The target is a GNAT family acetyltransferase from Loigolactobacillus.

Target sequence: MSDEEVTIRQAIPTDAAEIMKVMAKLGQETSYLLVDGNNDGMTEAFEQEQLADIYASTNNTLLVALAGKQIIGIARVIAGQEAQIQHIGELGISILQAYWGLGLGSAMMAELISWAEKESILRRLELTVQARNERAIHLYQKFDFQVEGKLERGFHDEQAGFLQVLLMAKMIN

Starting binder: MLTLSVSEADGRLTLRARSSDPDGEEFAEAIIEGDDVSVEFSGDDPYFELMAEPWMLENIERWLRRR

All structures and rankings here are predictions about the interface, and none has been checked by experiment.

## Trial 1

Swapping the binder's Leu4 to Lys and Ala9 to Glu ranked far worse than the starting design, which remained the baseline (the best design so far). The variant could not be placed reliably on the target. Both positions lie on the binder's first strand, where Leu4 had made a backbone hydrogen bond with target Val6 and Ala9 had rested against target Met1. A lysine charge may be hard to accommodate among the hydrophobic target residues near position 4, though the glutamate could also have contributed.

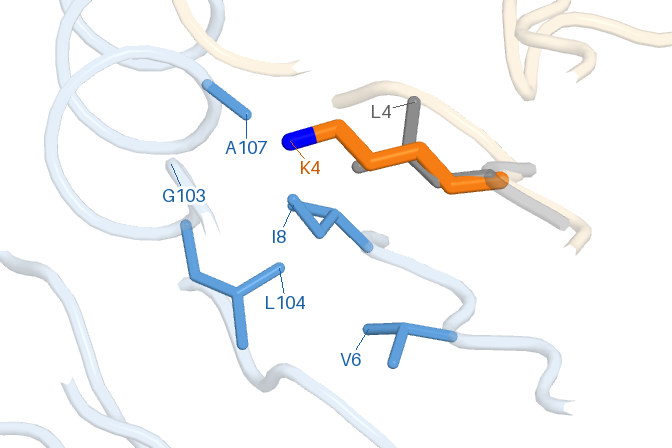
Leu4 to Lys, laid onto the earlier design's pose, with the old side chain in gray, the new one in orange and target Val6, Ile8, Leu104 and Ala107 in blue. Throughout, dashed lines are the polar contacts of just the one model drawn; the text follows the consensus of the predictions, so the two can differ.

## Trial 2

With Ser7 to Thr and Trp63 to Phe, the binder ranked better, and this became the baseline. Thr7 kept the serine's hydrogen bond to target Asp3, while position 63, in the binder's helix, had no lasting target contact before or after. The contacts leave the gain unexplained, although threonine's preference for strands might have helped.

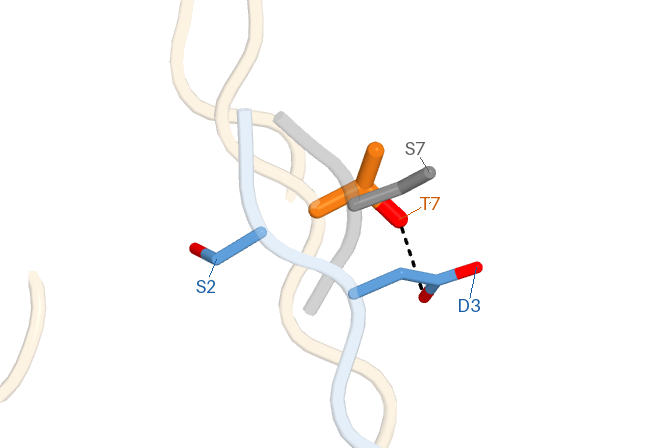
Ser7 to Thr, with target Ser2 and Asp3.

## Trial 3

Leu4 to His and Glu58 to Trp ranked far worse and were dropped. No dependable complex emerged. In the baseline, the binder's helical Glu58 had hydrogen-bonded to the backbone of target Gly103 and formed a salt bridge with target Arg135, which tryptophan cannot do. This was also another polar replacement for Leu4, consistent with a need for a hydrophobic side chain there without proving it.

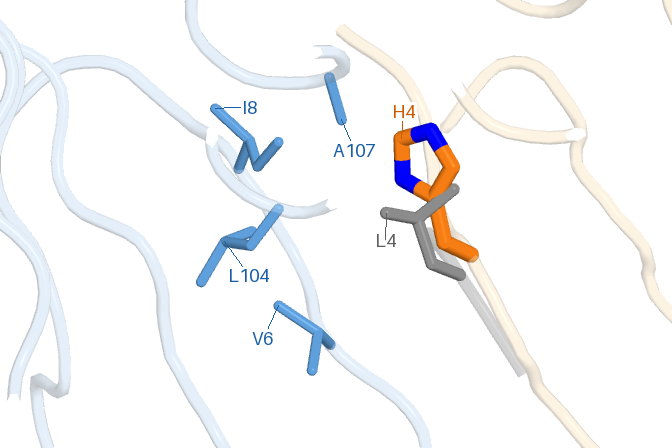
Leu4 to His, with target Val6, Ile8, Leu104 and Ala107.

## Trial 4

The pairing of Glu8 to Asp and Glu58 to Asn ranked worse, so the baseline stood. Binder Asp8 preserved the backbone hydrogen bond with target Ser2. Asn58, shorter and neutral, gave up the glutamate's hydrogen bond and salt bridge and only grazed the target loop from Gly101 to Gly103. Losing those interactions with little in return is a plausible cause.

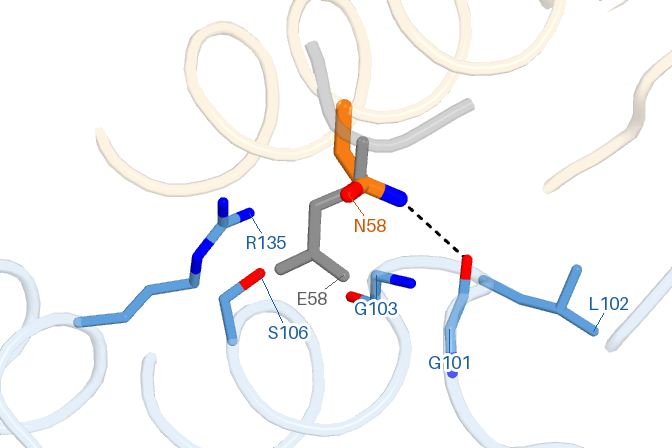
Glu58 to Asn, with target Gly101, Leu102, Gly103 and Arg135.

## Trial 5

Leu2 to Lys together with Glu58 to Tyr ranked better, and both were carried forward. On the binder's strand, Lys2 kept the backbone hydrogen bond with target Ile8 and, though it no longer packed against that residue, added a salt bridge to target Glu111. Tyr58 lay against target Gly101, Leu102, Gly103 and Arg135. Glycines leave backbone exposed for a flat ring to cover, which may have made up for the glutamate's lost polar contacts.

As in the previous trial, binder Tyr47 gained contact with target Ser114, while binder Glu53 and Pro54 lost target Lys142 and Leu139, respectively. Those shifts therefore do not account for the opposite outcomes.

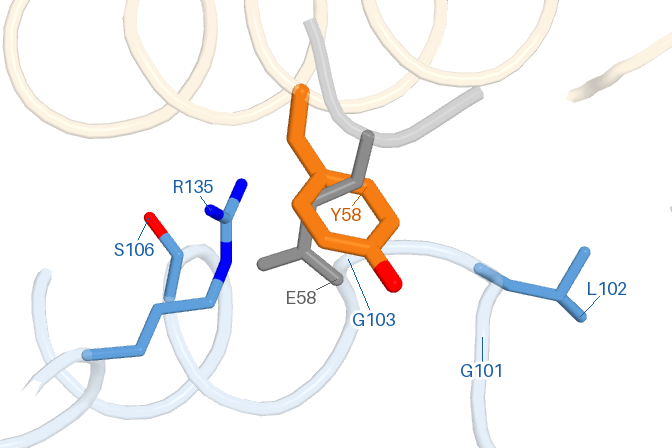
Glu58 to Tyr, with target Gly101, Leu102, Gly103 and Arg135.

## Trial 6

Ser5 to Tyr and Val6 to Ile produced a far worse ranking and were not kept. The binder's position on the target became uncertain. Its Ser5 had sat against target Glu5, and its Val6 had hydrogen-bonded to target Glu4 through the backbone. Both swaps added bulk in the middle of the paired strands, where there may be little room for it.

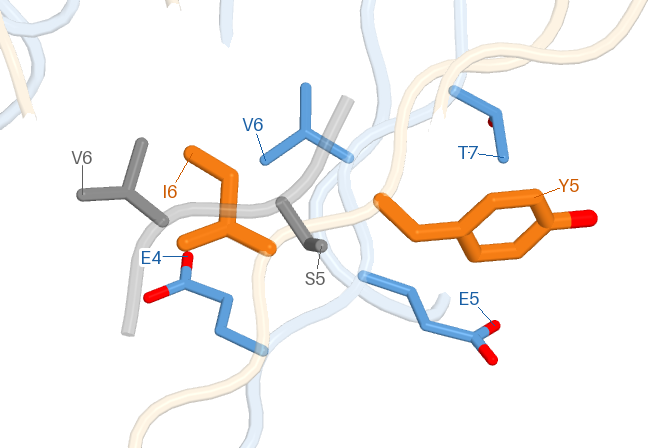
Val6 to Ile and Ser5 to Tyr, with target Glu4, Glu5, Val6 and Thr7.

## Trial 7

The variant carrying Lys2 to Tyr and Met51 to Gln ranked far worse and was set aside. It had no convincing placement on the target. Tyrosine could not supply binder Lys2's salt bridge with target Glu111. Glutamine put a polar amide where the binder's Met51 had nestled against Ala107, Ala110 and Glu111 of a target helix. Either change could have been costly.

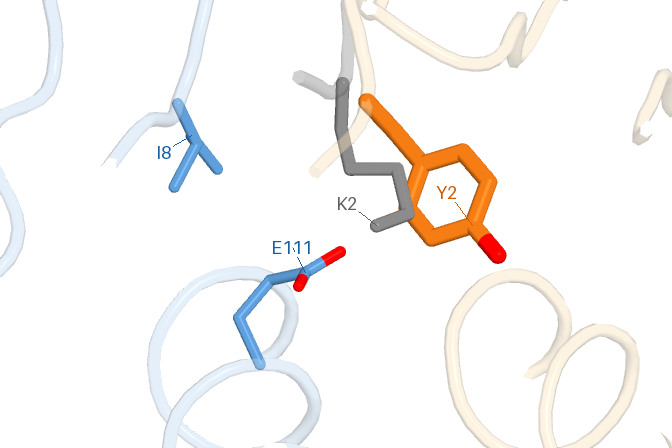
Lys2 to Tyr, with target Ile8 and Glu111.

## Trial 8

Ala9 to Ser and Asn59 to Ser also ranked far worse, leaving the baseline in place. Binder Ser9 still met target Met1, but Ser59 lost the asparagine's hydrogen bond to the backbone of target Leu102. The hydrogen bonds from binder Trp55 to that same backbone and from binder Thr7 to target Asp3 disappeared too, although some new packing appeared elsewhere. Serine may simply be too short to help hold the binder's helix against this loop.

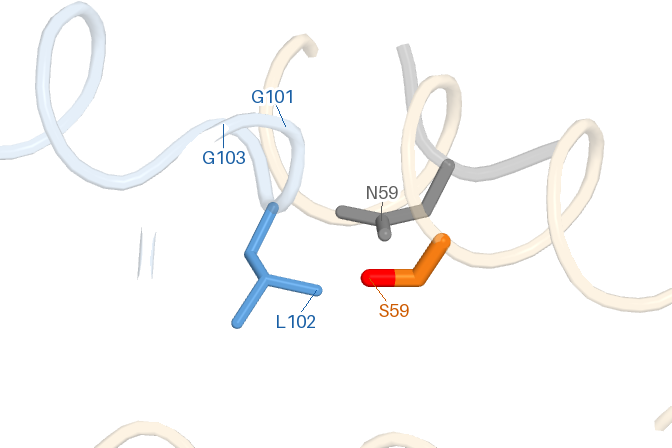
Asn59 to Ser, with target Gly101, Leu102 and Gly103.

## Trial 9

Changing Glu8 to Ser and Met51 to Phe ranked far worse, and neither swap was retained. There was no trustworthy complex to inspect. Binder Glu8 had held target Ser2 through its backbone, which serine could in principle also do, and phenylalanine kept position 51 hydrophobic while making it stiffer and broader. The old contacts did not single out a cause.

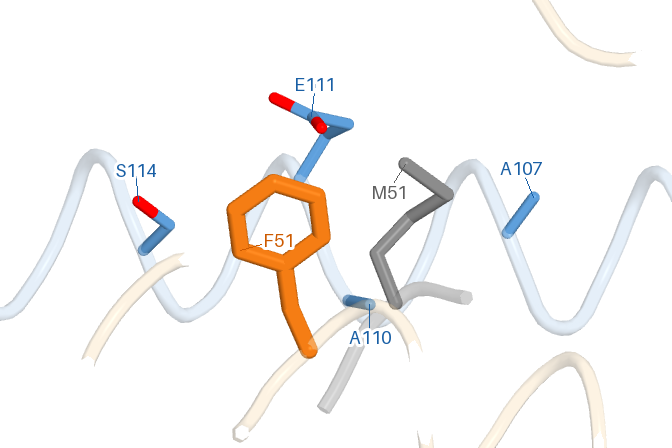
Met51 to Phe, with target Ala107, Ala110, Glu111 and Ser114.

## Trial 10

Ser5 to Arg, combined with Glu8 to Ser, ranked far worse than the baseline and was discarded. Yet binder Arg5 stayed against target Glu5 and added a salt bridge to target Asp3, and Ser8 kept the backbone bond with target Ser2. These contacts do not explain the drop. Ser8 had now appeared in two poor variants, hinting that the acid at position 8 matters, but the larger residue at position 5 was equally suspect.

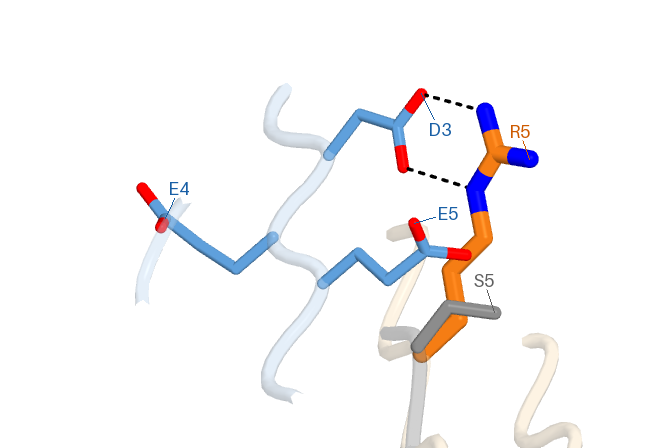
Ser5 to Arg, with target Asp3, Glu4 and Glu5.

## Trial 11

With Ser5 to Tyr and Tyr58 to Met, the ranking was again far worse and the baseline held. The prediction did not settle on a reliable binding arrangement. Methionine removed the binder ring that had covered target Gly101 to Gly103 and reached Arg135. However, binder Tyr5 had already been part of a similar collapse, so this said little about methionine itself.

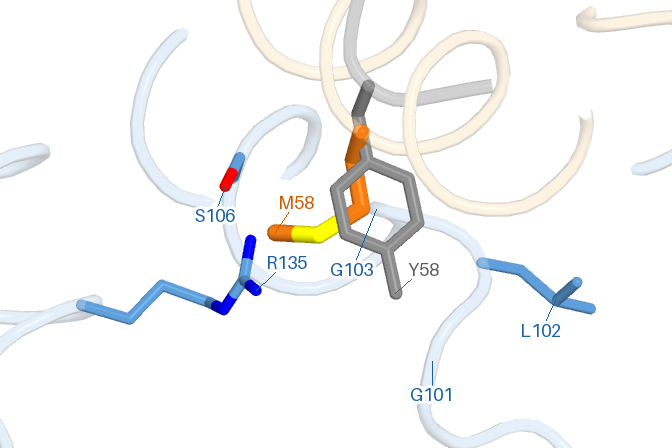
Tyr58 to Met, with target Gly101, Leu102, Gly103 and Arg135.

## Trial 12

Ser5 to Thr and Arg62 to Tyr ranked far worse and went no further. Binder Thr5 only skimmed target Asp3, Glu4 and Glu5, where serine had sat against Glu5. In the binder's helix, Arg62 had donated a hydrogen bond to the backbone of target Gly101, whereas Tyr62 made no persistent contact. Binder Met1 picked up target Arg9, but contact had thinned at both swapped sites, which may explain the decline.

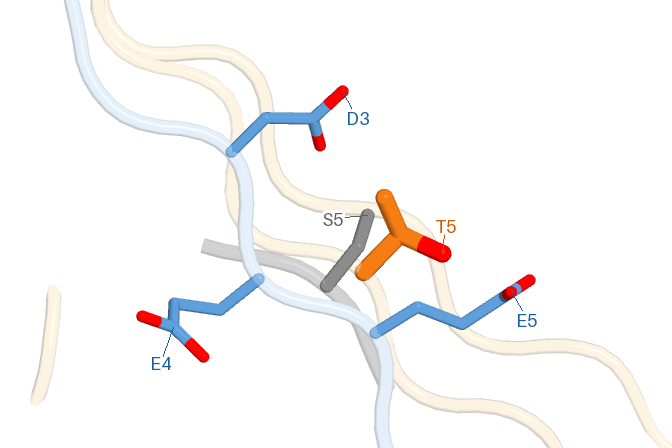
Ser5 to Thr, with target Asp3, Glu4 and Glu5.

## Trial 13

Glu8 to Asp and Leu57 to Glu ranked better and gave a new baseline. Binder Asp8 maintained both the negative charge and the backbone bond with target Ser2. In the binder's helix, Leu57 had made no regular contact, but Glu57 formed a salt bridge with target Lys142, the partner that binder Glu53 had lost earlier. That bridge is the likelier source of the gain. Asp8 was evidently tolerable here, which pointed further toward Asn58 as the problem in trial 4.

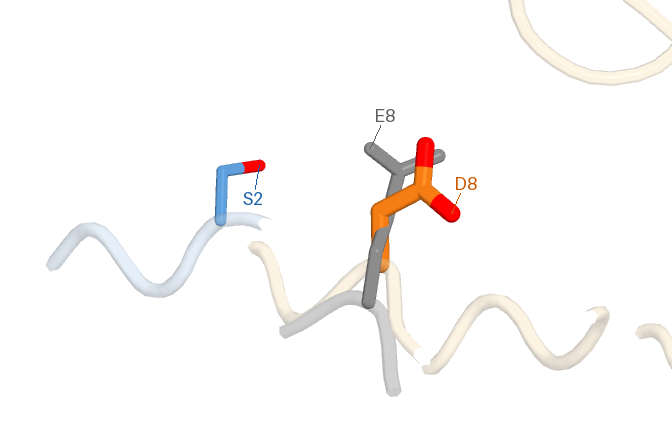
Glu8 to Asp, with target Ser2.

## Trial 14

Replacing Ala9 with Trp and Pro54 with Leu ranked far worse, and the baseline was unchanged. Binder Trp9 still touched target Met1, and Leu54 added target Lys142 to the proline's contact with Phe143. Other contacts along the binder's helix were rearranged: Leu50 lost target Ala110, Met51 lost Glu111, and Tyr47 exchanged Lys118 for Ile113, while binder Asp45, in a loop, formed a salt bridge with target Lys118. Removing the proline may have altered how the helix was seated, though the bulky tryptophan cannot be excluded.

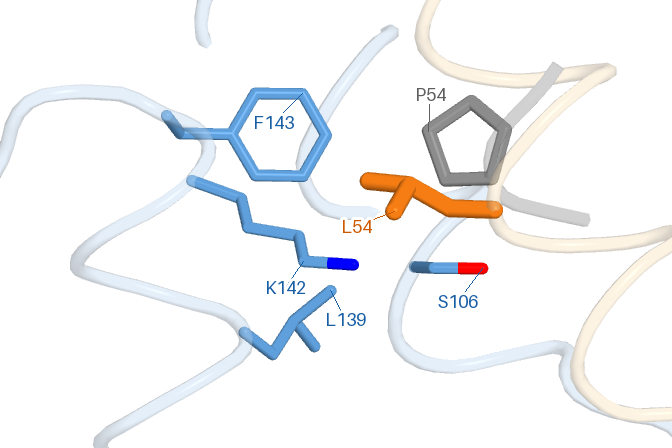
Pro54 to Leu, with target Leu139, Lys142 and Phe143.

## Trial 15

Lys2 to Asn and Met51 to Phe ranked about the same as the baseline, which was retained. Binder Asn2 kept the backbone bond with target Ile8 and replaced the salt bridge to Glu111 with a hydrogen bond. Phe51 touched target Ile8, Ala107 and Glu111, giving up Ala110. So phenylalanine could fit at position 51, at least alongside Asn2, which cast more suspicion on Ser8 in trial 9. A neutral hydrogen-bonding partner for target Glu111 also seemed workable.

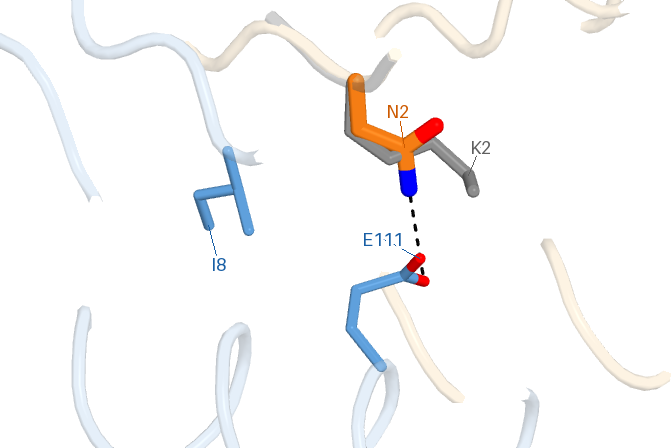
Lys2 to Asn, with target Ile8 and Glu111.

## Trial 16

The swaps Thr3 to His and Trp55 to Ser ranked far worse and were rejected. The binder could no longer be positioned with confidence. Its Thr3 had rested against target Glu5, and its Trp55 had covered target Gly103 while hydrogen-bonding to the backbone of Leu102. Serine has neither the reach nor the surface of an indole, making it a likely liability, but the two swaps were not separated.

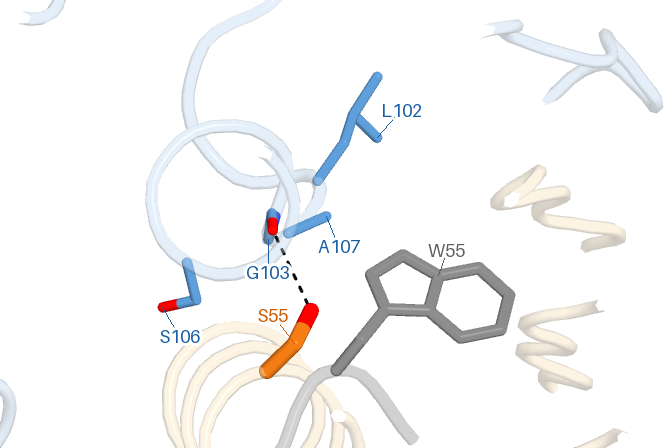
Trp55 to Ser, with target Leu102, Gly103, Ser106 and Ala107.

## Trial 17

Tyr47 to His and Leu50 to Arg, both in the binder's helix, ranked better and were adopted into the baseline. Tyr47 had hydrogen-bonded to target Glu117. His47 bonded to Ser114 instead, while staying against Ser114 and Lys118. Binder Arg50 lost the leucine's contact with target Ala110 but kept Ile113 and Phe143, and added a hydrogen bond to Ser114 and a salt bridge to Glu117.

Arginine plausibly suits this mixed surface because its aliphatic stem can lie on hydrophobic residues while its charged tip reaches polar ones. The pair improved the ranking even though that tip came close to the like charge of target Lys170.

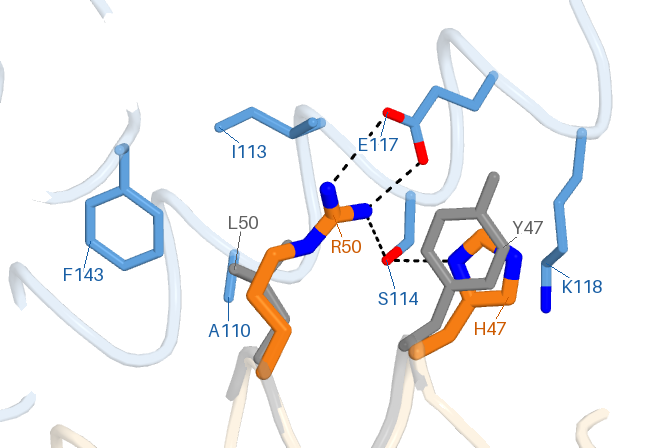
Leu50 to Arg and Tyr47 to His, with target Ile113, Ser114, Glu117, Lys118 and Phe143.

## Trial 18

Ser5 to Phe with Glu57 to His ranked far worse, so neither was carried forward. No credible complex was predicted. Histidine removed the binder's acidic partner for target Lys142, and phenylalanine put another ring beside target Glu5. Since earlier baselines had bound in the models without Glu57, the ring at binder position 5 is the stronger suspect.

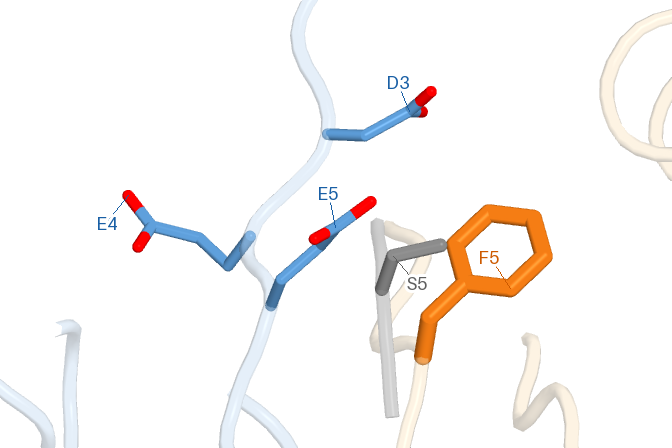
Ser5 to Phe, with target Asp3, Glu4 and Glu5.

## Trial 19

Arg50 to Ala and Pro54 to Arg ranked far worse, and the baseline stayed. Binder Ala50 kept none of the arginine's contacts. Arg54 leaned on target Phe143, which the proline had by then only brushed, but the salt bridge between binder Glu57 and target Lys142 was lost. New contacts from binder Val6 to target Leu102 and from binder Trp55 to target Ala107 evidently did not compensate. Both the emptied site at position 50 and an added positive charge near target Lys142 could have hurt.

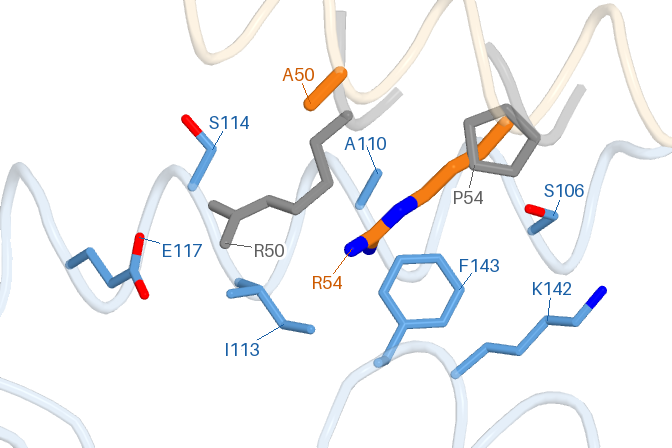
Arg50 to Ala and Pro54 to Arg, with target Ile113, Ser114, Glu117, Lys142 and Phe143.

## The final design

The best design was the one from trial 17, which ranked far better than the start and had a confidently predicted interface. It carried Leu2 to Lys, Ser7 to Thr, Glu8 to Asp, Tyr47 to His, Leu50 to Arg, Leu57 to Glu, Glu58 to Tyr and Trp63 to Phe.

Final binder: MKTLSVTDADGRLTLRARSSDPDGEEFAEAIIEGDDVSVEFSGDDPHFERMAEPWMEYNIERFLRRR

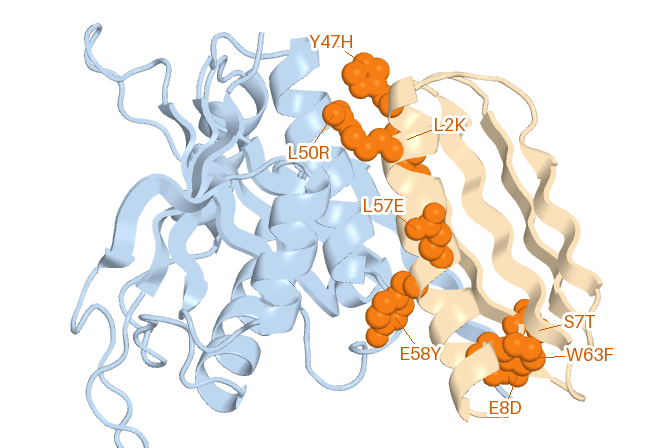
The whole final complex, with the target in pale blue, the binder in pale orange and the side chains that differ from the start as orange spheres.

## What the target wants

Swaps always came in pairs, so preferences at single positions are inferences. The predictions favor a binder strand paired with the target's N-terminal strand, through backbone bonds from binder positions 2, 4, 6 and 8 to target Ile8, Val6, Glu4 and Ser2. Along the binder strand, they favor Lys or Asn at 2 to engage target Glu111, a hydrophobic Leu at 4, a small Ser at 5, a hydroxyl at 7 for target Asp3, and an acid at 8.

On the binder's helix, they favor His47 and Arg50 around target Ser114 and Glu117, a hydrophobic Met or Phe at 51 near target Ala107, and Glu57 opposite target Lys142. The target loop from Gly101 to Gly103 appears best served by binder Trp55 and Tyr58 covering it, with Trp55, Asn59 and Arg62 hydrogen-bonding to its backbone.

The changes to avoid, by these predictions, are polar residues at binder position 4, anything larger than serine at 5, serine at 8, and shortening the side chains at 50, 55 or 59. Every variant that replaced binder Ala9 or Pro54 also ranked far worse, even when it gained contacts, so both are best left alone.